# A nanobody against archaeal Gar1

The starting design is a 121-residue nanobody that sits across the β-strands and adjoining loops of Gar1, an H/ACA RNA-protein complex protein from a Candidatus Bathyarchaeota archaeon. All structures and binding effects here are computed, not measured.

Target sequence: MVTRKGGSIKKGSQVGTVSHISRSSGNLILESSRNAKIGETVFDYKGKRVGVVFDVFGPVNKPYASVRTRIKKPEHLIGAELYSGRGKSRT

Starting design: QVQLQESGGGLVQAGGSLRLSCTYSGQTYSIFMLGWFRQAPGKERETVATIMENDRFTQYADAVKGRFTISRDNAKDTVYLEMNSLKPEDTAVYYCASRRESRGRNYFDNWGQGTQVTVSS

Structure prediction before any mutation:
Amino acid sequence: MVTRKGGSIKKGSQVGTVSHISRSSGNLILESSRNAKIGETVFDYKGKRVGVVFDVFGPVNKPYASVRTRIKKPEHLIGAELYSGRGKSRT
Amino acid sequence: QVQLQESGGGLVQAGGSLRLSCTYSGQTYSIFMLGWFRQAPGKERETVATIMENDRFTQYADAVKGRFTISRDNAKDTVYLEMNSLKPEDTAVYYCASRRESRGRNYFDNWGQGTQVTVSS
């Protein structure tokens, strides 16, 4: 679980930005997801758990990712940046 | 299983335009992603353009940006490729393909038979 930057915490690598909600699955669809890894837990900027990377697809240079989430009103996440955890993403 | 059928290919003069259509059927829910691909003789198949389920998210190969437009009409279960300012280098068999979410990496699992596009100088 990532802790917030303002509390002298290490921030995780950005995984991507939520662009929309998939109509076929209800998953969050992320843009600019070069660091996304299937099965990886992702968090918002406050360190709240958002979900798990379900799929990575699209162009090799700028892939999309989908994130399975149980958040009830996921529309509020559109535009949010998501992170891989508290540490730097090397993957 | 999703079935795809391309149409609209043919012979066209350089600088000309064509519109390809791909009708898909057999889906049990919205198709997550569709794409157009092309393969010229002796070359690897390459991505031309992709479109996600909601029309807002398209991507294009650098070679076709500004000339080609992908779109879809979900009411007609059809995806289109408008090709303008065609060049001889665009000559290829063009394939329509679909992808489900949950196939991991960049993998399209249903393909059409292809339609030939020939651009003469």
């Amino acid at each position: 679980m990532v802790t917030r930057k303002g509390g002298s915490i290490k921030k995780g690598s950005q995984v991507g930005t939520v662009s929309h909600i998939s109509r076929s699955s209800g998953n969050l669809i992320l843009e600019s997801s070069r660091n996304a890894k299937i099965g990886e837990t992702v968090f918002d900027y406050k360190g709240k758990r958002v979900g798990v990377v379900f799929d990575v697809f699209g162009p090799v240079n700028k892939p999309y990712a989908s994130v399975r989430t149980r958040i009830k009103k996921p529309e509020h996440l559109i535009g949010a940046e998501l992170y891989s955890g508290r540490g730097k993403s090397r993957t | 299983q999703v079935q795809l059928q391309e149409s609209g290919g043919g012979l066209v003069q350089a600088g000309g335009s064509l519109r390809l259509s791909c009708t898909y059927s057999g889906q049990t829910y919205s198709i997550f992603m569709l794409g157009w691909f092309r393969q010229a003789p002796g070359k690897e198949r390459e991505t031309v353009a992709t479109i996600m389920e909601n029309d807002r998210f398209t991507q294009y190969a650098d070679a076709v940006k500004g000339r080609f437009t992908i779109s879809r009409d979900n009411a007609k279960d059809t995806v289109y490729l408008e090709m303008n300012s065609l060049k001889p280098e665009d000559t290829a068999v063009y394939y329509c393909a679909s992808r489900r979410e949950s196939r991991g990496r960049n993998y399209f699992d249903n393909w059409g038979q292809g339609t030939q596009v020939t651009v003469s100088s």

Numbering is sequential along each chain rather than by an antibody scheme. Substitutions always refer to the binder.

Binder F32 and M33 in CDR1 and M52 in CDR2 gather around target F57. The binder's own F57, in CDR2, lies against target S19, H20, E31 and Y64. In CDR3, binder R99 forms a salt bridge with target D55, and binder E101 hydrogen-bonds to target S22, S25, N27 and S66.

## CDR2 and the CDR3 residues around target D55

As a result of F57Y+R103L, predicted affinity toward the target is reduced. In the parent, binder F57 covers the patch around target H20, while binder R103 only grazes target D55. The candidate cannot be placed reliably, so contacts do not explain the loss.

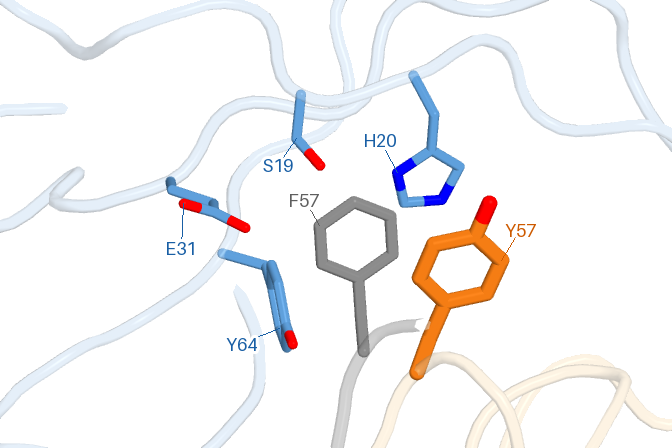
F57Y beside target S19, H20, E31 and Y64, with the old side chain gray, the new one orange and target residues blue. Here and below, any dashes link polar atoms that lie close in one sampled model; the text counts only contacts that most of the models share.

With R56L+R99T+G104Y, the modelled complex seems more loosely bound, and no dependable pose emerges. Binder R56 and G104 make only glancing contact in the parent, but threonine cannot replace the salt bridge from binder R99 to target D55. That is one plausible cost, and crowding by the new tyrosine is another.

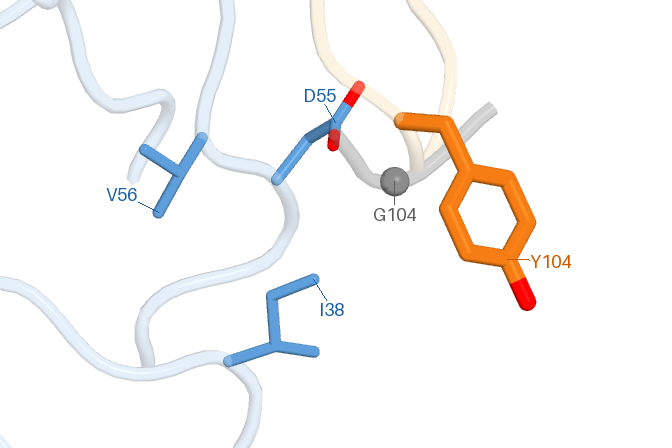
G104Y beside target I38, D55 and V56.

Next is Y29N+S102G+R103L, and the result is a tighter predicted binder than the parent. Binder G102 keeps the backbone hydrogen bond to target D55, position 103 still skims that residue, and position 29 has no stable contact before or after. Elsewhere, binder E53 stops packing against target R23, and binder E101 loses its bond to target S22. Glycine may ease the loop's turn, but the contacts do not explain the gain. This candidate becomes the parent.

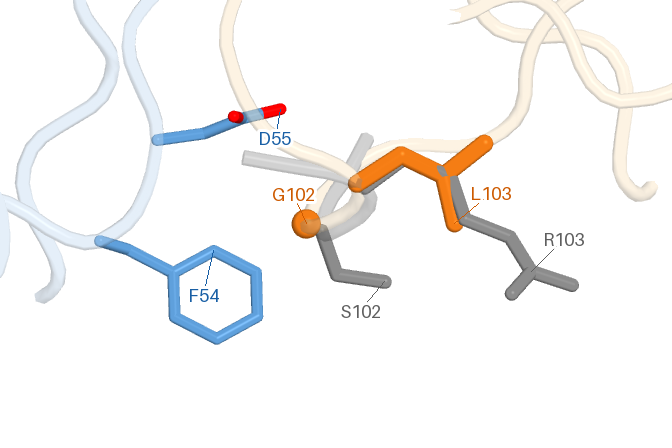
S102G and R103L near target F54 and D55.

The R56L+E101R+G102Y variant is predicted to bind far less avidly than the parent, and its placement is uncertain. Binder E101 normally hydrogen-bonds to target S25, N27 and S66 and rests on target F54. A longer, positive arginine probably suits this polar site poorly, though the loss of glycine at binder 102 or the peripheral R56L may contribute.

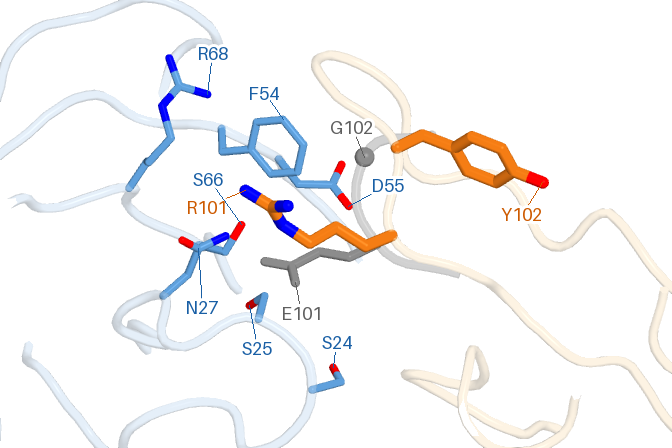
E101R and G102Y laid onto the parent's pose, near target S25, N27, F54, D55 and S66.

In the presence of M33Y+R99N+G102Y, computed binding appears greatly diminished. Binder M33 and R99 both lean on target F57 in the parent, and asparagine lacks the charge to pair with target D55. The tyrosines may also crowd the interface, but without a trustworthy pose these remain inferences.

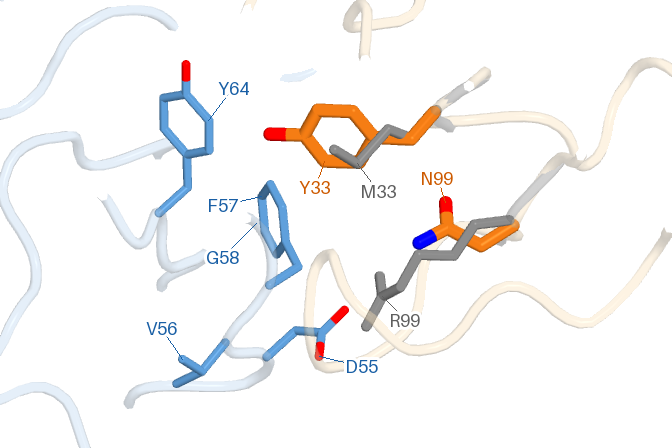
M33Y and R99N laid onto the parent's pose, near target D55, V56, F57, G58 and Y64.

If N54D+G104A is introduced, binding is expected to stay about the same. Binder D54 turns a faint contact with target R23 into a salt bridge. However, binder A104 loses glycine's backbone hydrogen bond to target D55, and binder E101 now lies near that like charge. The effects may cancel, and the parent is retained.

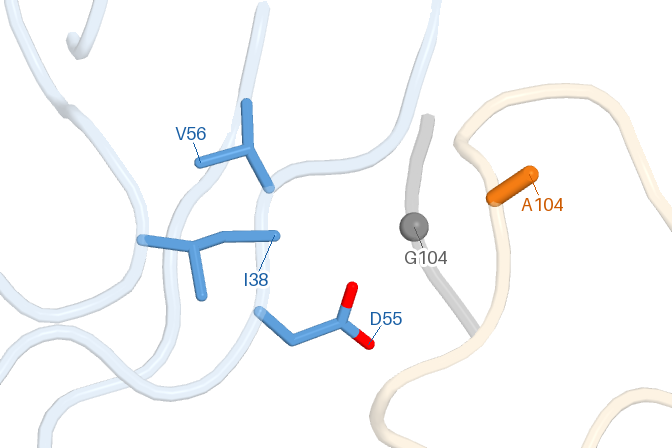
G104A beside target I38, D55 and V56.

As a result of G102P+R105G, much predicted affinity is lost, and no reliable pose remains. Proline has no amide hydrogen to donate, so it probably breaks the backbone bond from binder 102 to target D55. Glycine at binder 105 also removes a side chain that rests against target V56.

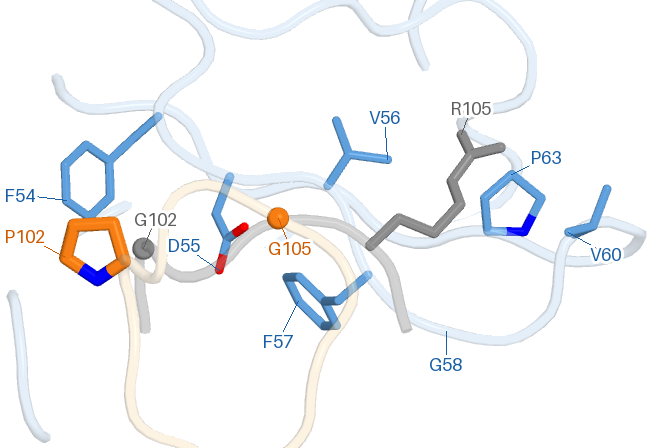
R105G and G102P laid onto the parent's pose, near target D55, V56, F57, V60 and P63.

## The target H20 patch and the surface around target V56

With F57H+R100H, the modelled complex seems more loosely bound. Binder H57 hydrogen-bonds to target S19 and H20 but gives up phenylalanine's packing against target E31. Binder 100 remains marginal, just brushing target D55. The new bonds may not repay the cost of a smaller, more polar ring.

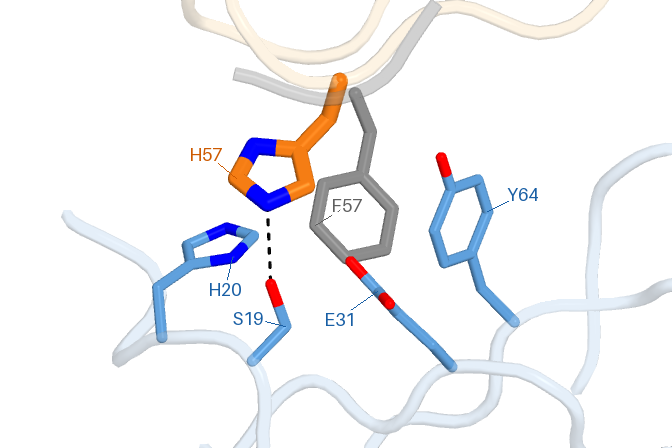
F57H among target S19, H20, E31 and Y64.

The candidate under evaluation is N29Y+F57H+R100G, and it is a looser predicted binder than the parent. Binder H57 bonds to target S19 and again misses target E31. Binder Y29 scarcely reaches target S24, and binder G100 has no lasting contact. Histidine is a shared suspect in these two losses, although both also remove binder R100.

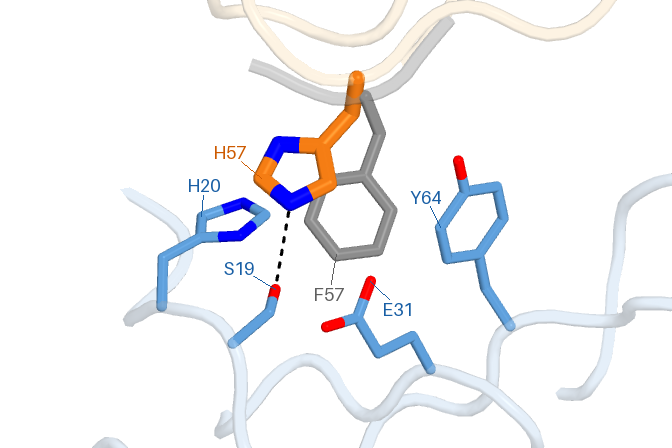
F57H in this candidate, with target S19, H20, E31 and Y64.

The G104R+R105N+N106L variant is expected to bind less avidly than the parent. Binder R104 keeps the backbone bond to target D55 and reaches target I38, while binder L106 settles against target V56, F57 and V60. Binder N105, however, loses arginine's packing and backbone-to-backbone hydrogen bond with target V56. That loss may outweigh the added packing.

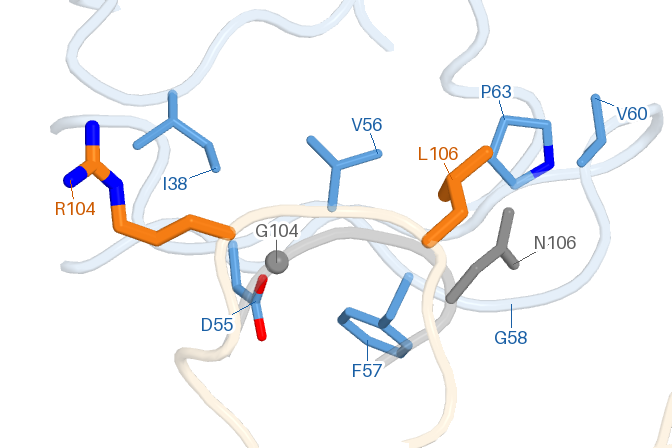
N106L and G104R near target I38, D55, V56, F57 and V60.

In the presence of F57I+N106L, predicted binding appears unaffected, and the parent stays. Binder I57 retains only the contact with target Y64, which binder Q59 stops packing against. Binder L106 finds no steady partner this time, so its earlier packing seems to depend on context. The thinner contacts do not explain the unchanged result.

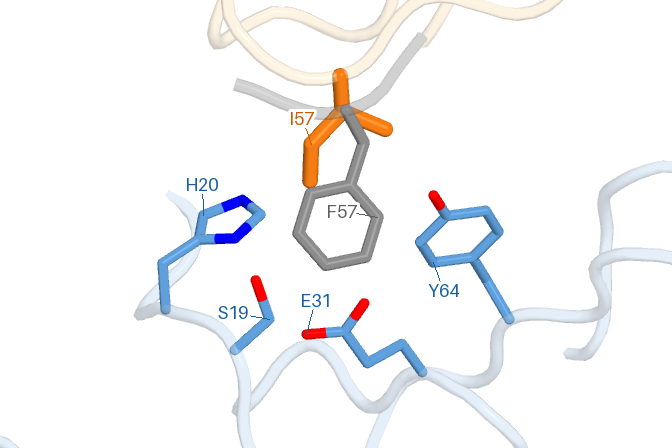
F57I among target S19, H20, E31 and Y64.

If N54I+F57K is introduced, binding is predicted to hold roughly level. Binder I54 gains a backbone bond to target R23 and lies against target S24, whereas binder K57 touches only target H20. Binder M52 and D55 also pick up target H20, but binder F32 leaves target I29 and binder E53 loses its bond to target S22. This looks like an even trade and is not carried forward.

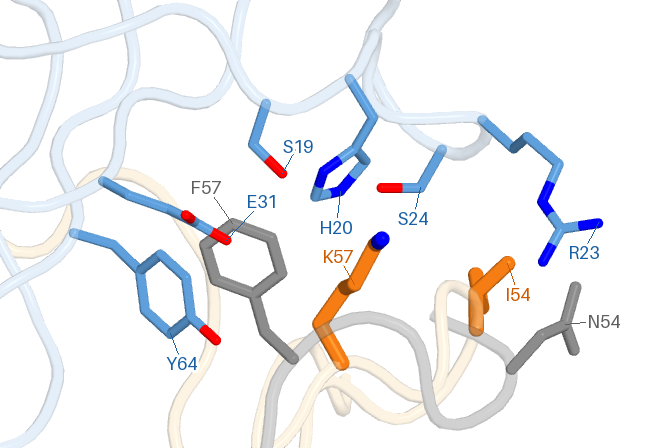
F57K and N54I near target S19, H20, R23, S24, E31 and Y64.

As a result of F57Y+F108W, predicted affinity is gained, and the candidate becomes the parent. Binder Y57 packs more narrowly than phenylalanine, on target H20, and adds a hydrogen bond to it. Binder 108 has no steady target contact either way, yet binder R105 gains bonds to the backbone of target F57 and G58. Since F57Y also appeared in a losing candidate, context seems to matter, perhaps through tryptophan repositioning CDR3.

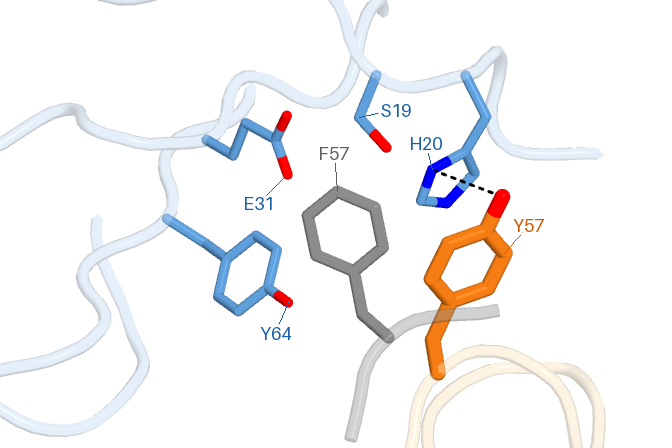
F57Y among target S19, H20, E31 and Y64.

## Target F57 and the adjoining loop

With F32D+G104I+R105K, the modelled complex seems much more loosely bound and has no well-defined pose. Aspartate puts a charge where binder F32 covers the hydrophobic target I29 and F57, which is probably costly. The other substitutions may disturb the bonds from binder G104 and R105 along target D55 to G58.

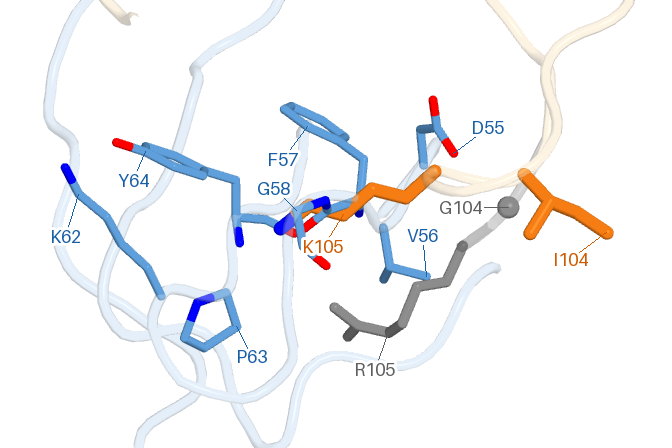
R105K and G104I laid onto the parent's pose, near target D55, V56, F57 and G58.

Next comes M33L+D55G, which gives a tighter predicted binder and replaces the parent. Leucine rests on target F57 as methionine does, and binder 55 has no stable contact before or after. The shifts lie elsewhere: binder M52 trades target Y64 for I29, binder N54 bonds to target H20, and binder R56 bonds to target S19. Binder E53 releases target S22 and R23. Glycine may let CDR2 resettle, but neither substitution is tested alone.

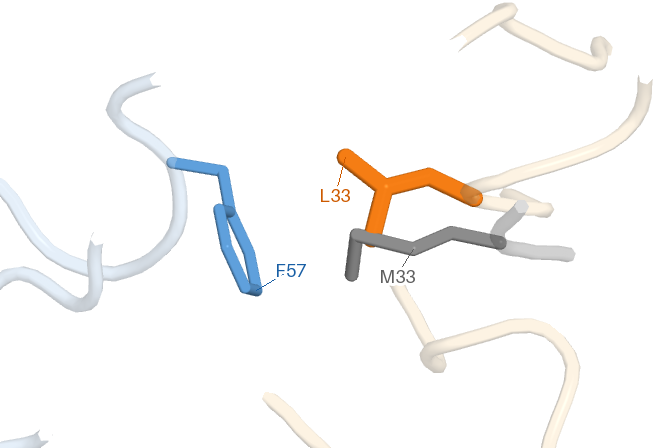
M33L against target F57.

The E53S+R56Q+R99H variant is predicted to bind far less avidly than the parent and cannot be positioned with confidence. In the parent, binder E53 is now unengaged, but binder R56 bonds to target S19 and H20, and binder R99 pairs with target D55. A shorter, mostly neutral histidine is unlikely to preserve that salt bridge.

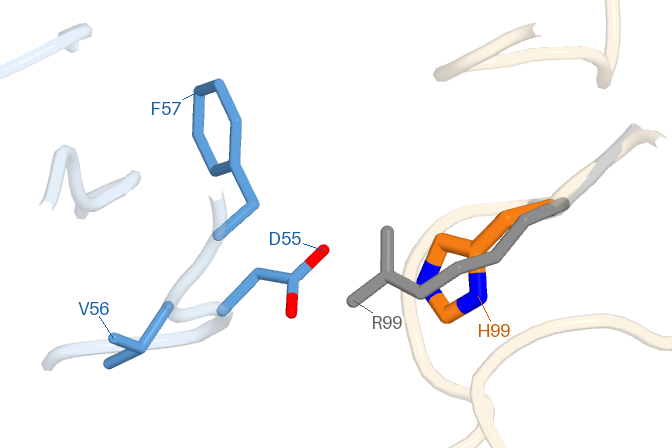
R99H laid onto the parent's pose, near target D55, V56 and F57.

In the presence of E53N+R105F+N106G, computed binding appears enhanced, and the substitutions are kept. In the parent, binder R105 touches target V60 and bonds to the backbone of target G58 and P59. Phenylalanine instead nestles among target V56, F57, V60 and P63, a nonpolar surface that plausibly suits its ring. Binder N53 gains a hydrogen bond to target S24, and binder R99 gains one to the backbone of target V56. Binder 106 still has no steady contact, and the credit cannot be divided.

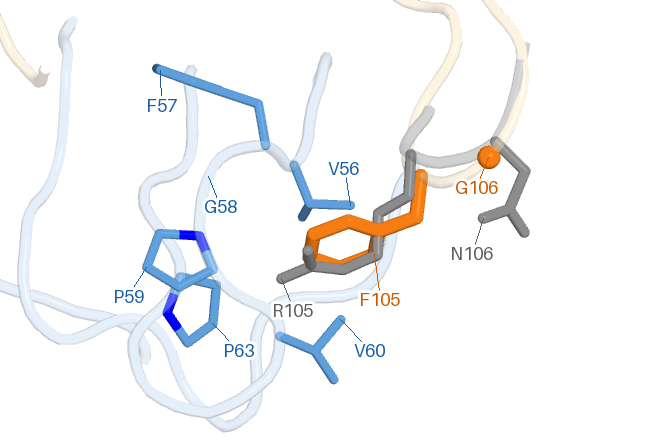
R105F and N106G near target V56, F57, G58, P59, V60 and P63.

## The whole interface

This last candidate is the best overall and is predicted to bind far better than the starting design. It carries Y29N+M33L+E53N+D55G+F57Y+S102G+R103L+R105F+N106G+F108W.

Final design: QVQLQESGGGLVQAGGSLRLSCTYSGQTNSIFLLGWFRQAPGKERETVATIMNNGRYTQYADAVKGRFTISRDNAKDTVYLEMNSLKPEDTAVYYCASRREGLGFGYWDNWGQGTQVTVSS

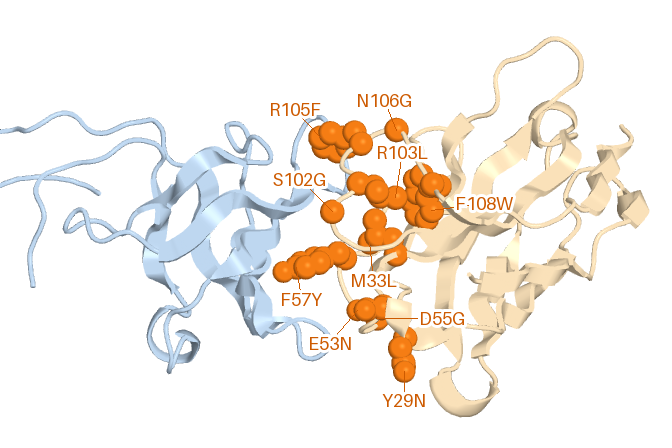
The final complex, with the target pale blue, the binder pale orange and side chains that differ from the start as orange spheres.

The predictions favor a hydrophobic center bordered by specific polar contacts, although every preference is inferred from combined substitutions. Binder F32, L33 and M52 supply nonpolar cover for the patch formed by target I29 and F57. An aromatic ring at binder 105 extends that cover to target V56, V60 and P63.

Around target D55, the favored arrangement is an arginine at binder 99 for the salt bridge, with glycines at 102 and 104 offering backbone hydrogen bonds. Alanine at 104 is tolerated alongside N54D. A glutamate at binder 101 suits the hydrogen-bond donors of target S25, N27 and S66.

In CDR2, the best model has binder Y57 packing broadly around target H20 and bonding to target S19 and E31, though candidates with isoleucine or lysine there match their phenylalanine parent. Polar side chains complete this edge, with binder N53 bonding to target S24 and binder N54 and R56 to target H20.

The predictions disfavor combinations that put a charge at binder 32, remove the arginine at 99, reverse the charge at 101, place tyrosine or proline at 102, or pair histidine at 57 with loss of R100. Bulky residues at binder 104 also appear only in weaker candidates, so the favored binder keeps small residues where its backbone approaches target D55.